# Editing an antibody Fv against an archaeal HEPN domain-containing protein

Target, a HEPN domain-containing protein from Archaea: MDTSDIKLREVYILRDLSEYFRLREMLNEILSSYNVKSSLEILKKIERGELPEHPTYEDYLEAKSLEEDLKLLRESLKKQFEELI

Starting Fv (heavy chain H: and light chain L:, each numbered sequentially; target residues have no prefix): VH: QVQLVQSGAEVKKPGASVKVSCKASGYTLTDRGIHWVRQAPGQRLEWMGWIHPRSGRTKYSQKFQGRVTITRDTSASTAYMELSSLRSEDTAVYYCAGYPVDDSSAFGFAYWGQGTLVTVSS VL: DIQMTQSPSTLSASVGDRVTITCRASQSISNYLAWYQQKPGKAPKLLIYDASSLESGVPSRFSGSGSGTEFTLTISSLQPDDFATYYCQQVKEAPFTFGQGTKVEIK

All structures and binding effects here are computed, not measured.

## H:H52R

H:H52R, in CDR-H2, is predicted to be severely damaging. The histidine rests against L61 and E62, whereas the arginine variant cannot be placed reliably on the target. Arginine may be too long for this site despite the nearby acid. The starting design remains the reference, the design that each edit is made on and compared with.

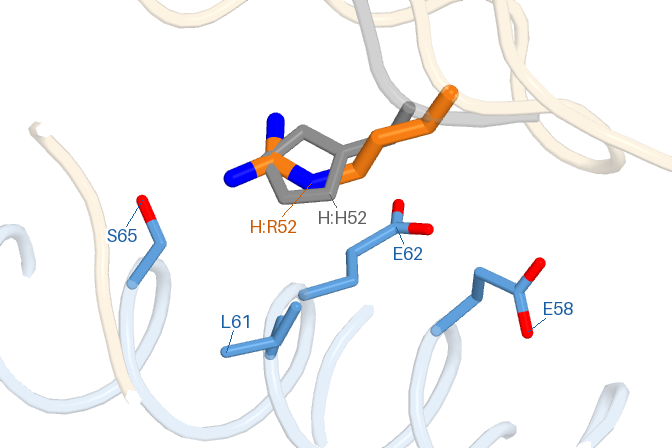
H:H52R near E58, L61, E62 and S65, with the old side chain gray, the new one orange and target residues blue. Dashes in these pictures mark polar contacts in a single prediction; the discussion ignores those that don't recur across predictions.

## H:F107W

With H:F107W in CDR-H3, predicted binding is reduced. Phenylalanine lies against E53 and Y57. Tryptophan keeps both, reaches L43 and I46, and hydrogen-bonds to E53. These added contacts do not explain the loss, and the edit is dropped.

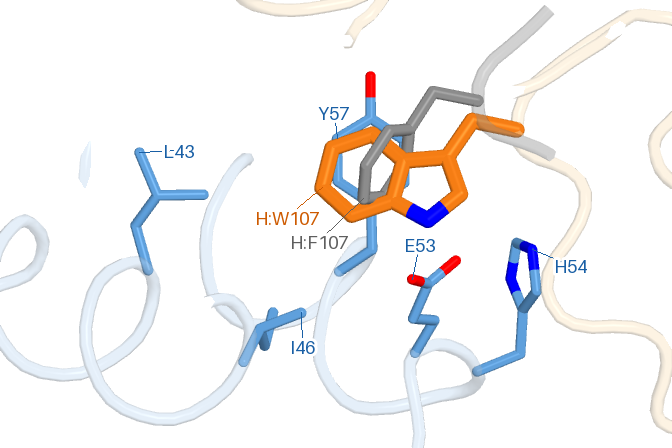
H:F107W with L43, I46, E53 and Y57.

## H:R32Y

The CDR-H1 variant H:R32Y is predicted to bind much more weakly. Arginine touches H54, but with tyrosine no dependable complex emerges. A flexible, positive side chain may suit this acidic neighborhood better than a rigid ring, and arginine stays.

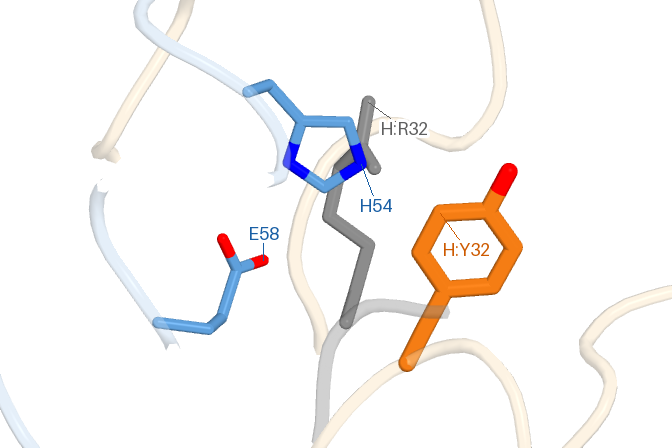
H:R32Y beside H54 and E58.

## H:H52Y, H:S55T and H:S105D

Together, H:H52Y, H:S55T and H:S105D are predicted to be tolerated. H:Y52 retains L61 and E62 and adds a hydrogen bond to S65. H:T55 preserves the hydrogen bond to E62 while reaching M26, and H:D105 touches E53 as serine does. H:R57 also gains a salt bridge to E62. With no net benefit, none of the edits is kept.

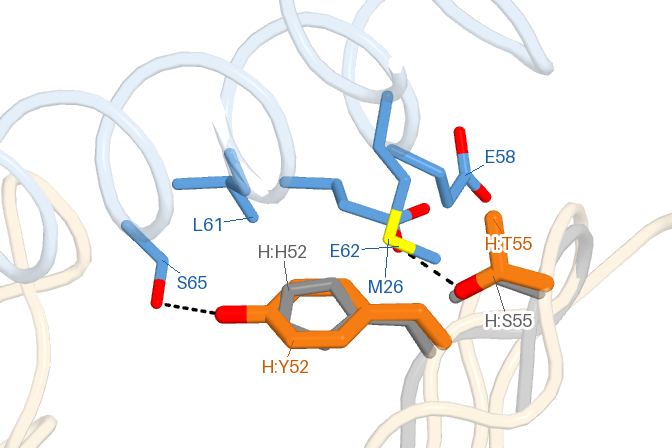
H:H52Y and H:S55T with M26, L61, E62 and S65.

## L:E93Q

L:E93Q, in CDR-L3, leaves predicted binding unchanged. Neutral glutamine loses the salt bridge to K64 but still leans against it, which suggests that the charge pair contributes little. The reference keeps glutamate.

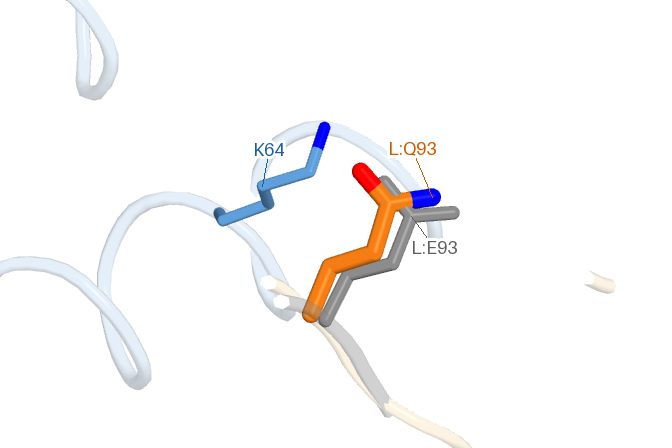
L:E93Q next to K64.

## H:A106P

Predicted binding is also unchanged by H:A106P in CDR-H3. The hydrogen bond to H54 comes from the backbone and survives with proline, so the side chain seems secondary. The edit is not carried forward.

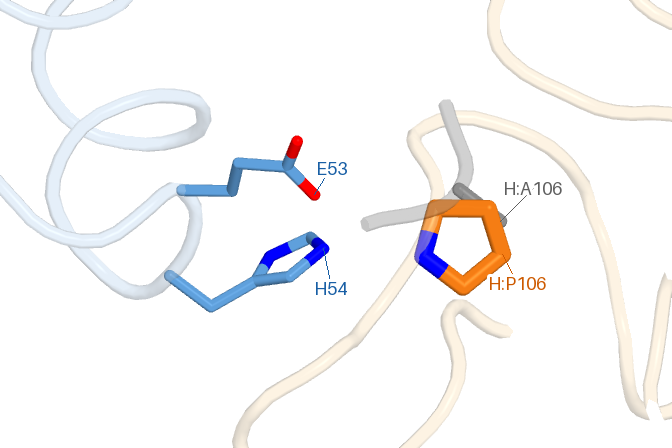
H:A106P beside E53 and H54.

## H:R57K

H:R57K, in CDR-H2, is predicted to be damaging. Like arginine, lysine lies along M26 and L66 and pairs with D69. It also reaches L23, while H:H52 loses touch with L61. Such similar contacts give no clear cause, and the reference stands.

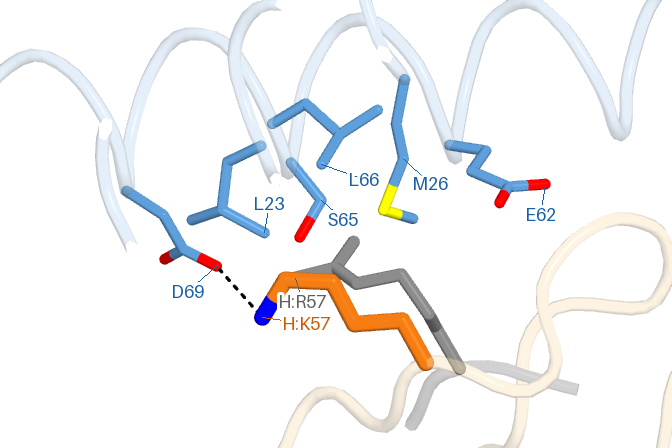
H:R57K among L23, M26, L66 and D69.

## H:F107R

The H:F107R variant is predicted to bind more tightly. Arginine preserves the packing against E53 and Y57 and adds a salt bridge to E53. An unfavorable approach between L:D50 and E53 disappears, and H:P100 meets H54, though H:H52 loses L61. Positive charge, which neither phenylalanine nor tryptophan offers, probably suits this acidic spot. This variant becomes the reference.

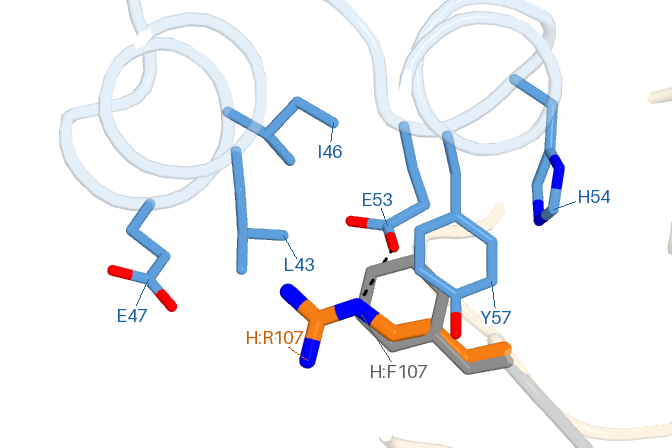
H:F107R with E53, H54 and Y57.

## H:S55Y, H:Y99F and L:F96I

Combining H:S55Y, H:Y99F and L:F96I reduces predicted binding. H:Y55 trades the hydrogen bond to E62 for contact with I30. H:F99 keeps H54, Y57 and E58 and adds L61, which the smaller L:I96 no longer holds. Elsewhere, H:H52 bonds to D59 and H:R57 pairs with E62, but H:K59 loses its salt bridge to E68. No single edit can be blamed, and all are discarded.

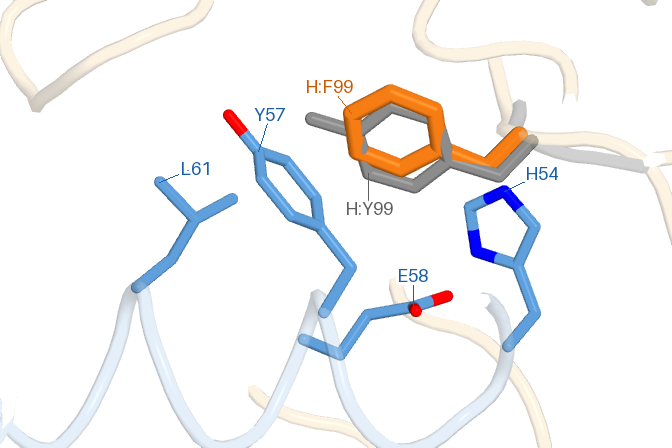
H:Y99F with H54, Y57, E58 and L61.

## H:R54P

H:R54P, in CDR-H2, is predicted to weaken binding. Proline only grazes D59, with which arginine forms a salt bridge. The bond from H:S55 to E62 and the contact of H:P100 with H54 also go. New contacts from H:H52 and H:R57 apparently cannot offset the lost charge and stiffer backbone, so arginine stays.

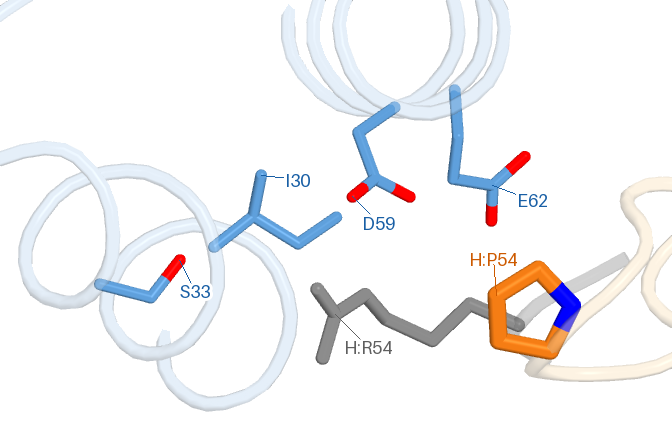
H:R54P near I30, S33, D59 and E62.

## H:R32N, H:S105G and H:R107F

Predicted binding falls sharply with H:R32N, H:S105G and H:R107F, and the set is rejected. In the reference, H:R32 touches H54 and pairs with E58, H:S105 touches E53, and H:R107 pairs with E53. The variant has no trustworthy bound structure. Removing both positive charges is a plausible cause, although glycine may also loosen the loop.

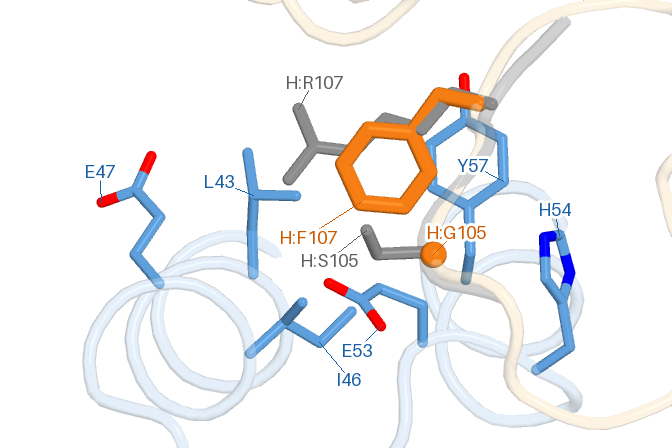
H:R107F and H:S105G near E53, H54 and Y57.

## H:W50R

H:W50R, in CDR-H2, is predicted to be highly damaging. Tryptophan covers E58 and L61, and with arginine the Fv's placement becomes uncertain. A charge complementary to E58 seems a poor substitute for the broad ring, which is retained.

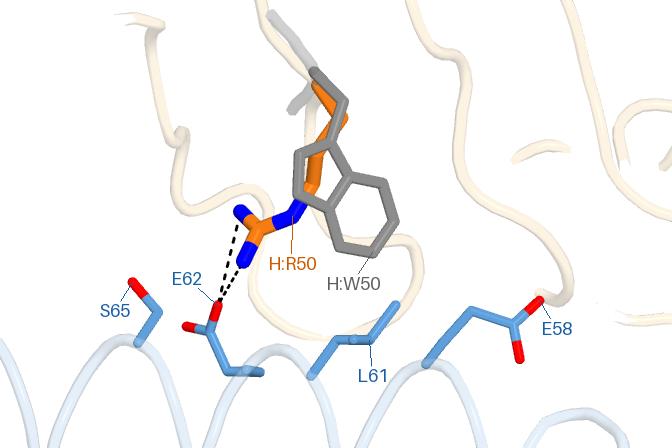
H:W50R with E58, L61, E62 and S65.

## H:R57E

With H:R57E, the Fv is predicted to bind far more weakly. The reference arginine sits close to the like-charged R22, but it also contacts M26 and L66 and pairs with D69. Glutamate yields no reliable complex, perhaps because it repels D69 and covers the hydrophobic residues poorly. The edit is dropped.

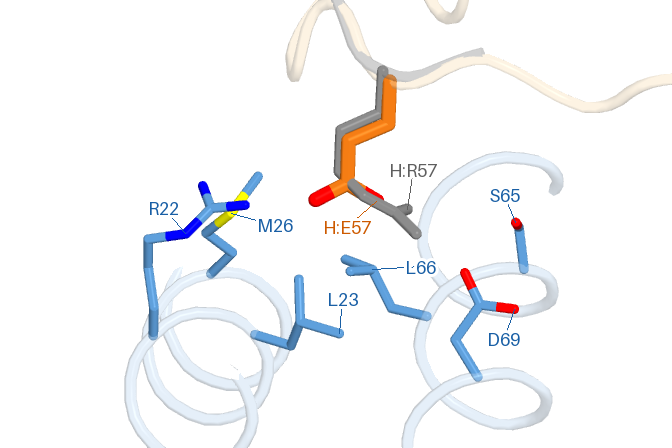
H:R57E laid onto the earlier design's pose, near R22, M26, L66 and D69.

## H:R57Y

H:R57Y is predicted to be advantageous. Tyrosine gives up the D69 salt bridge but spreads over M26, E62, S65 and L66, with no charge to repel R22. A neutral ring with a polar tip may fit this mixed surface better than arginine, lysine or glutamate.

The effects extend further: the H:G33 backbone bonds to E58, and H:H52 touches E58 and bonds to D59, while H:K59, H:P100 and H:S105 lose contacts. This variant is the new reference.

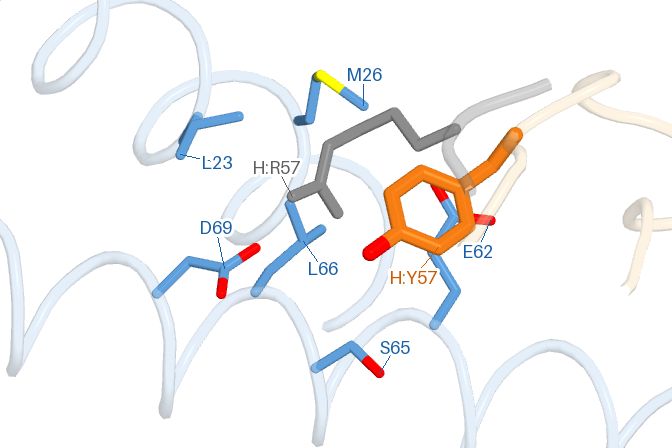
H:R57Y with M26, E62, S65, L66 and D69.

## H:Y57F

Predicted binding is greatly reduced by H:Y57F. Only a hydroxyl is removed from the ring covering M26, E62, S65 and L66, yet the Fv can no longer be positioned with confidence. The polar tip appears important, although it makes no hydrogen bond to the target in the reference that would explain so large an effect. Tyrosine stays.

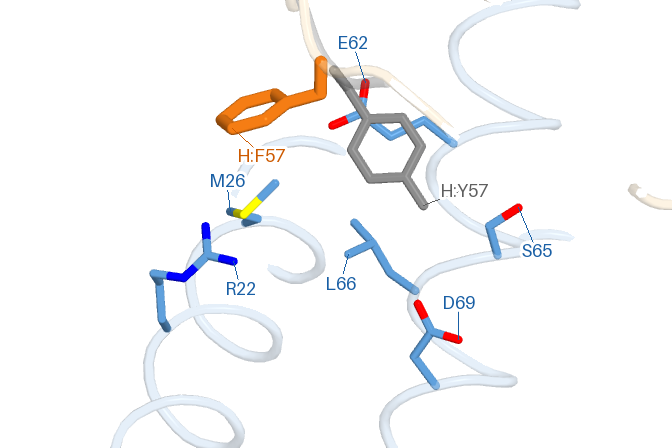
H:Y57F laid onto the earlier design's pose, near M26, E62, S65 and L66.

## H:S104K

The CDR-H3 variant H:S104K is predicted to bind more weakly. Serine only brushes E53, while lysine finds no lasting partner and the Fv sits differently on the target. The local contacts leave the loss unexplained, and the edit is not kept.

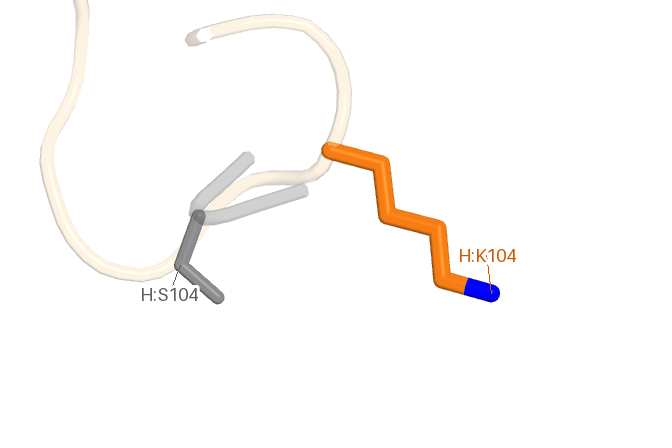
H:S104K with the old binder laid onto the new pose and no target residue close enough to draw.

## H:V101E, L:K92L and L:A94F

With H:V101E, L:K92L and L:A94F, predicted binding is improved. In CDR-L3, the original lysine and alanine hardly reach the target. Now the L:L92 backbone hydrogen-bonds to Y60, and L:F94 sets its ring against hydrophobic L61. Neither H:V101 nor H:E101 makes a stable contact.

H:Y57 and H:K59 gain hydrogen bonds to S65, while H:W50 releases L61, and H:G33 and H:Y99 release E58. A closer CDR-L3 fit may explain the gain, but no edit is tested alone. All are carried forward.

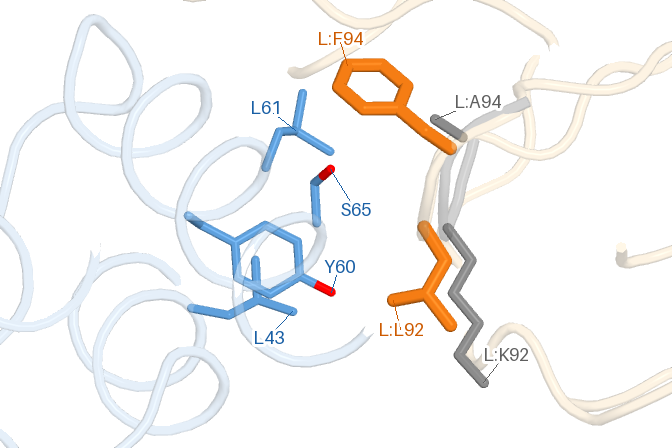
L:K92L and L:A94F with L43, Y60, L61 and S65.

## The resulting design

The best design carries H:R57Y, H:V101E, H:F107R, L:K92L and L:A94F. It is predicted to bind much more tightly than the starting Fv, with moderate confidence in the modelled interface.

Its sequence: VH: QVQLVQSGAEVKKPGASVKVSCKASGYTLTDRGIHWVRQAPGQRLEWMGWIHPRSGYTKYSQKFQGRVTITRDTSASTAYMELSSLRSEDTAVYYCAGYPEDDSSARGFAYWGQGTLVTVSS VL: DIQMTQSPSTLSASVGDRVTITCRASQSISNYLAWYQQKPGKAPKLLIYDASSLESGVPSRFSGSGSGTEFTLTISSLQPDDFATYYCQQVLEFPFTFGQGTKVEIK

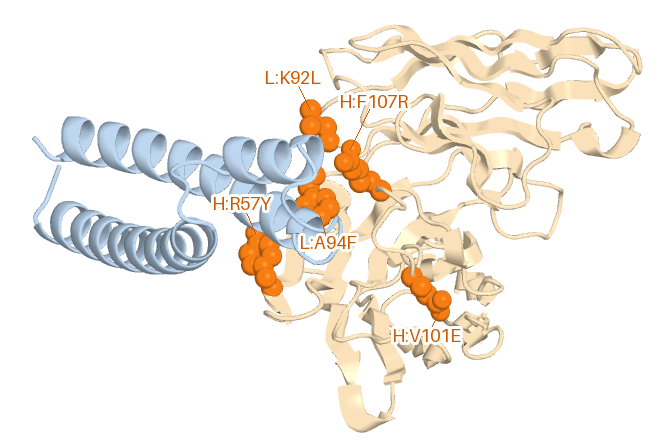
The whole final complex, with the target pale blue, the binder pale orange and side chains that differ from the start as orange spheres.

## What this target wants from a binder

The predictions favor arginine at H:107, pairing with E53 while lying against Y57, and tyrosine at H:57, covering M26 and L66 and hydrogen-bonding to S65. Single edits support both choices. They also favor keeping H:R32 by H54, the H:W50 ring against E58, and arginine over proline at H:54. At H:52, histidine serves, and tyrosine is tolerated in combination.

Evidence from grouped edits is less direct. It points to a small hydroxyl side chain at H:55 for E62, aromatic rings at L:94 and L:96 around L61, and a backbone bond from L:92 to Y60. L:93 accepts glutamine and H:106 accepts proline.

The predictions disfavor arginine at H:50 or H:52, tyrosine at H:32, lysine at H:104, tryptophan at H:107, and lysine, glutamate or phenylalanine at H:57. Although this surface is rich in acids, added positive charge is predicted to help only where it forms a salt bridge and preserves the existing packing.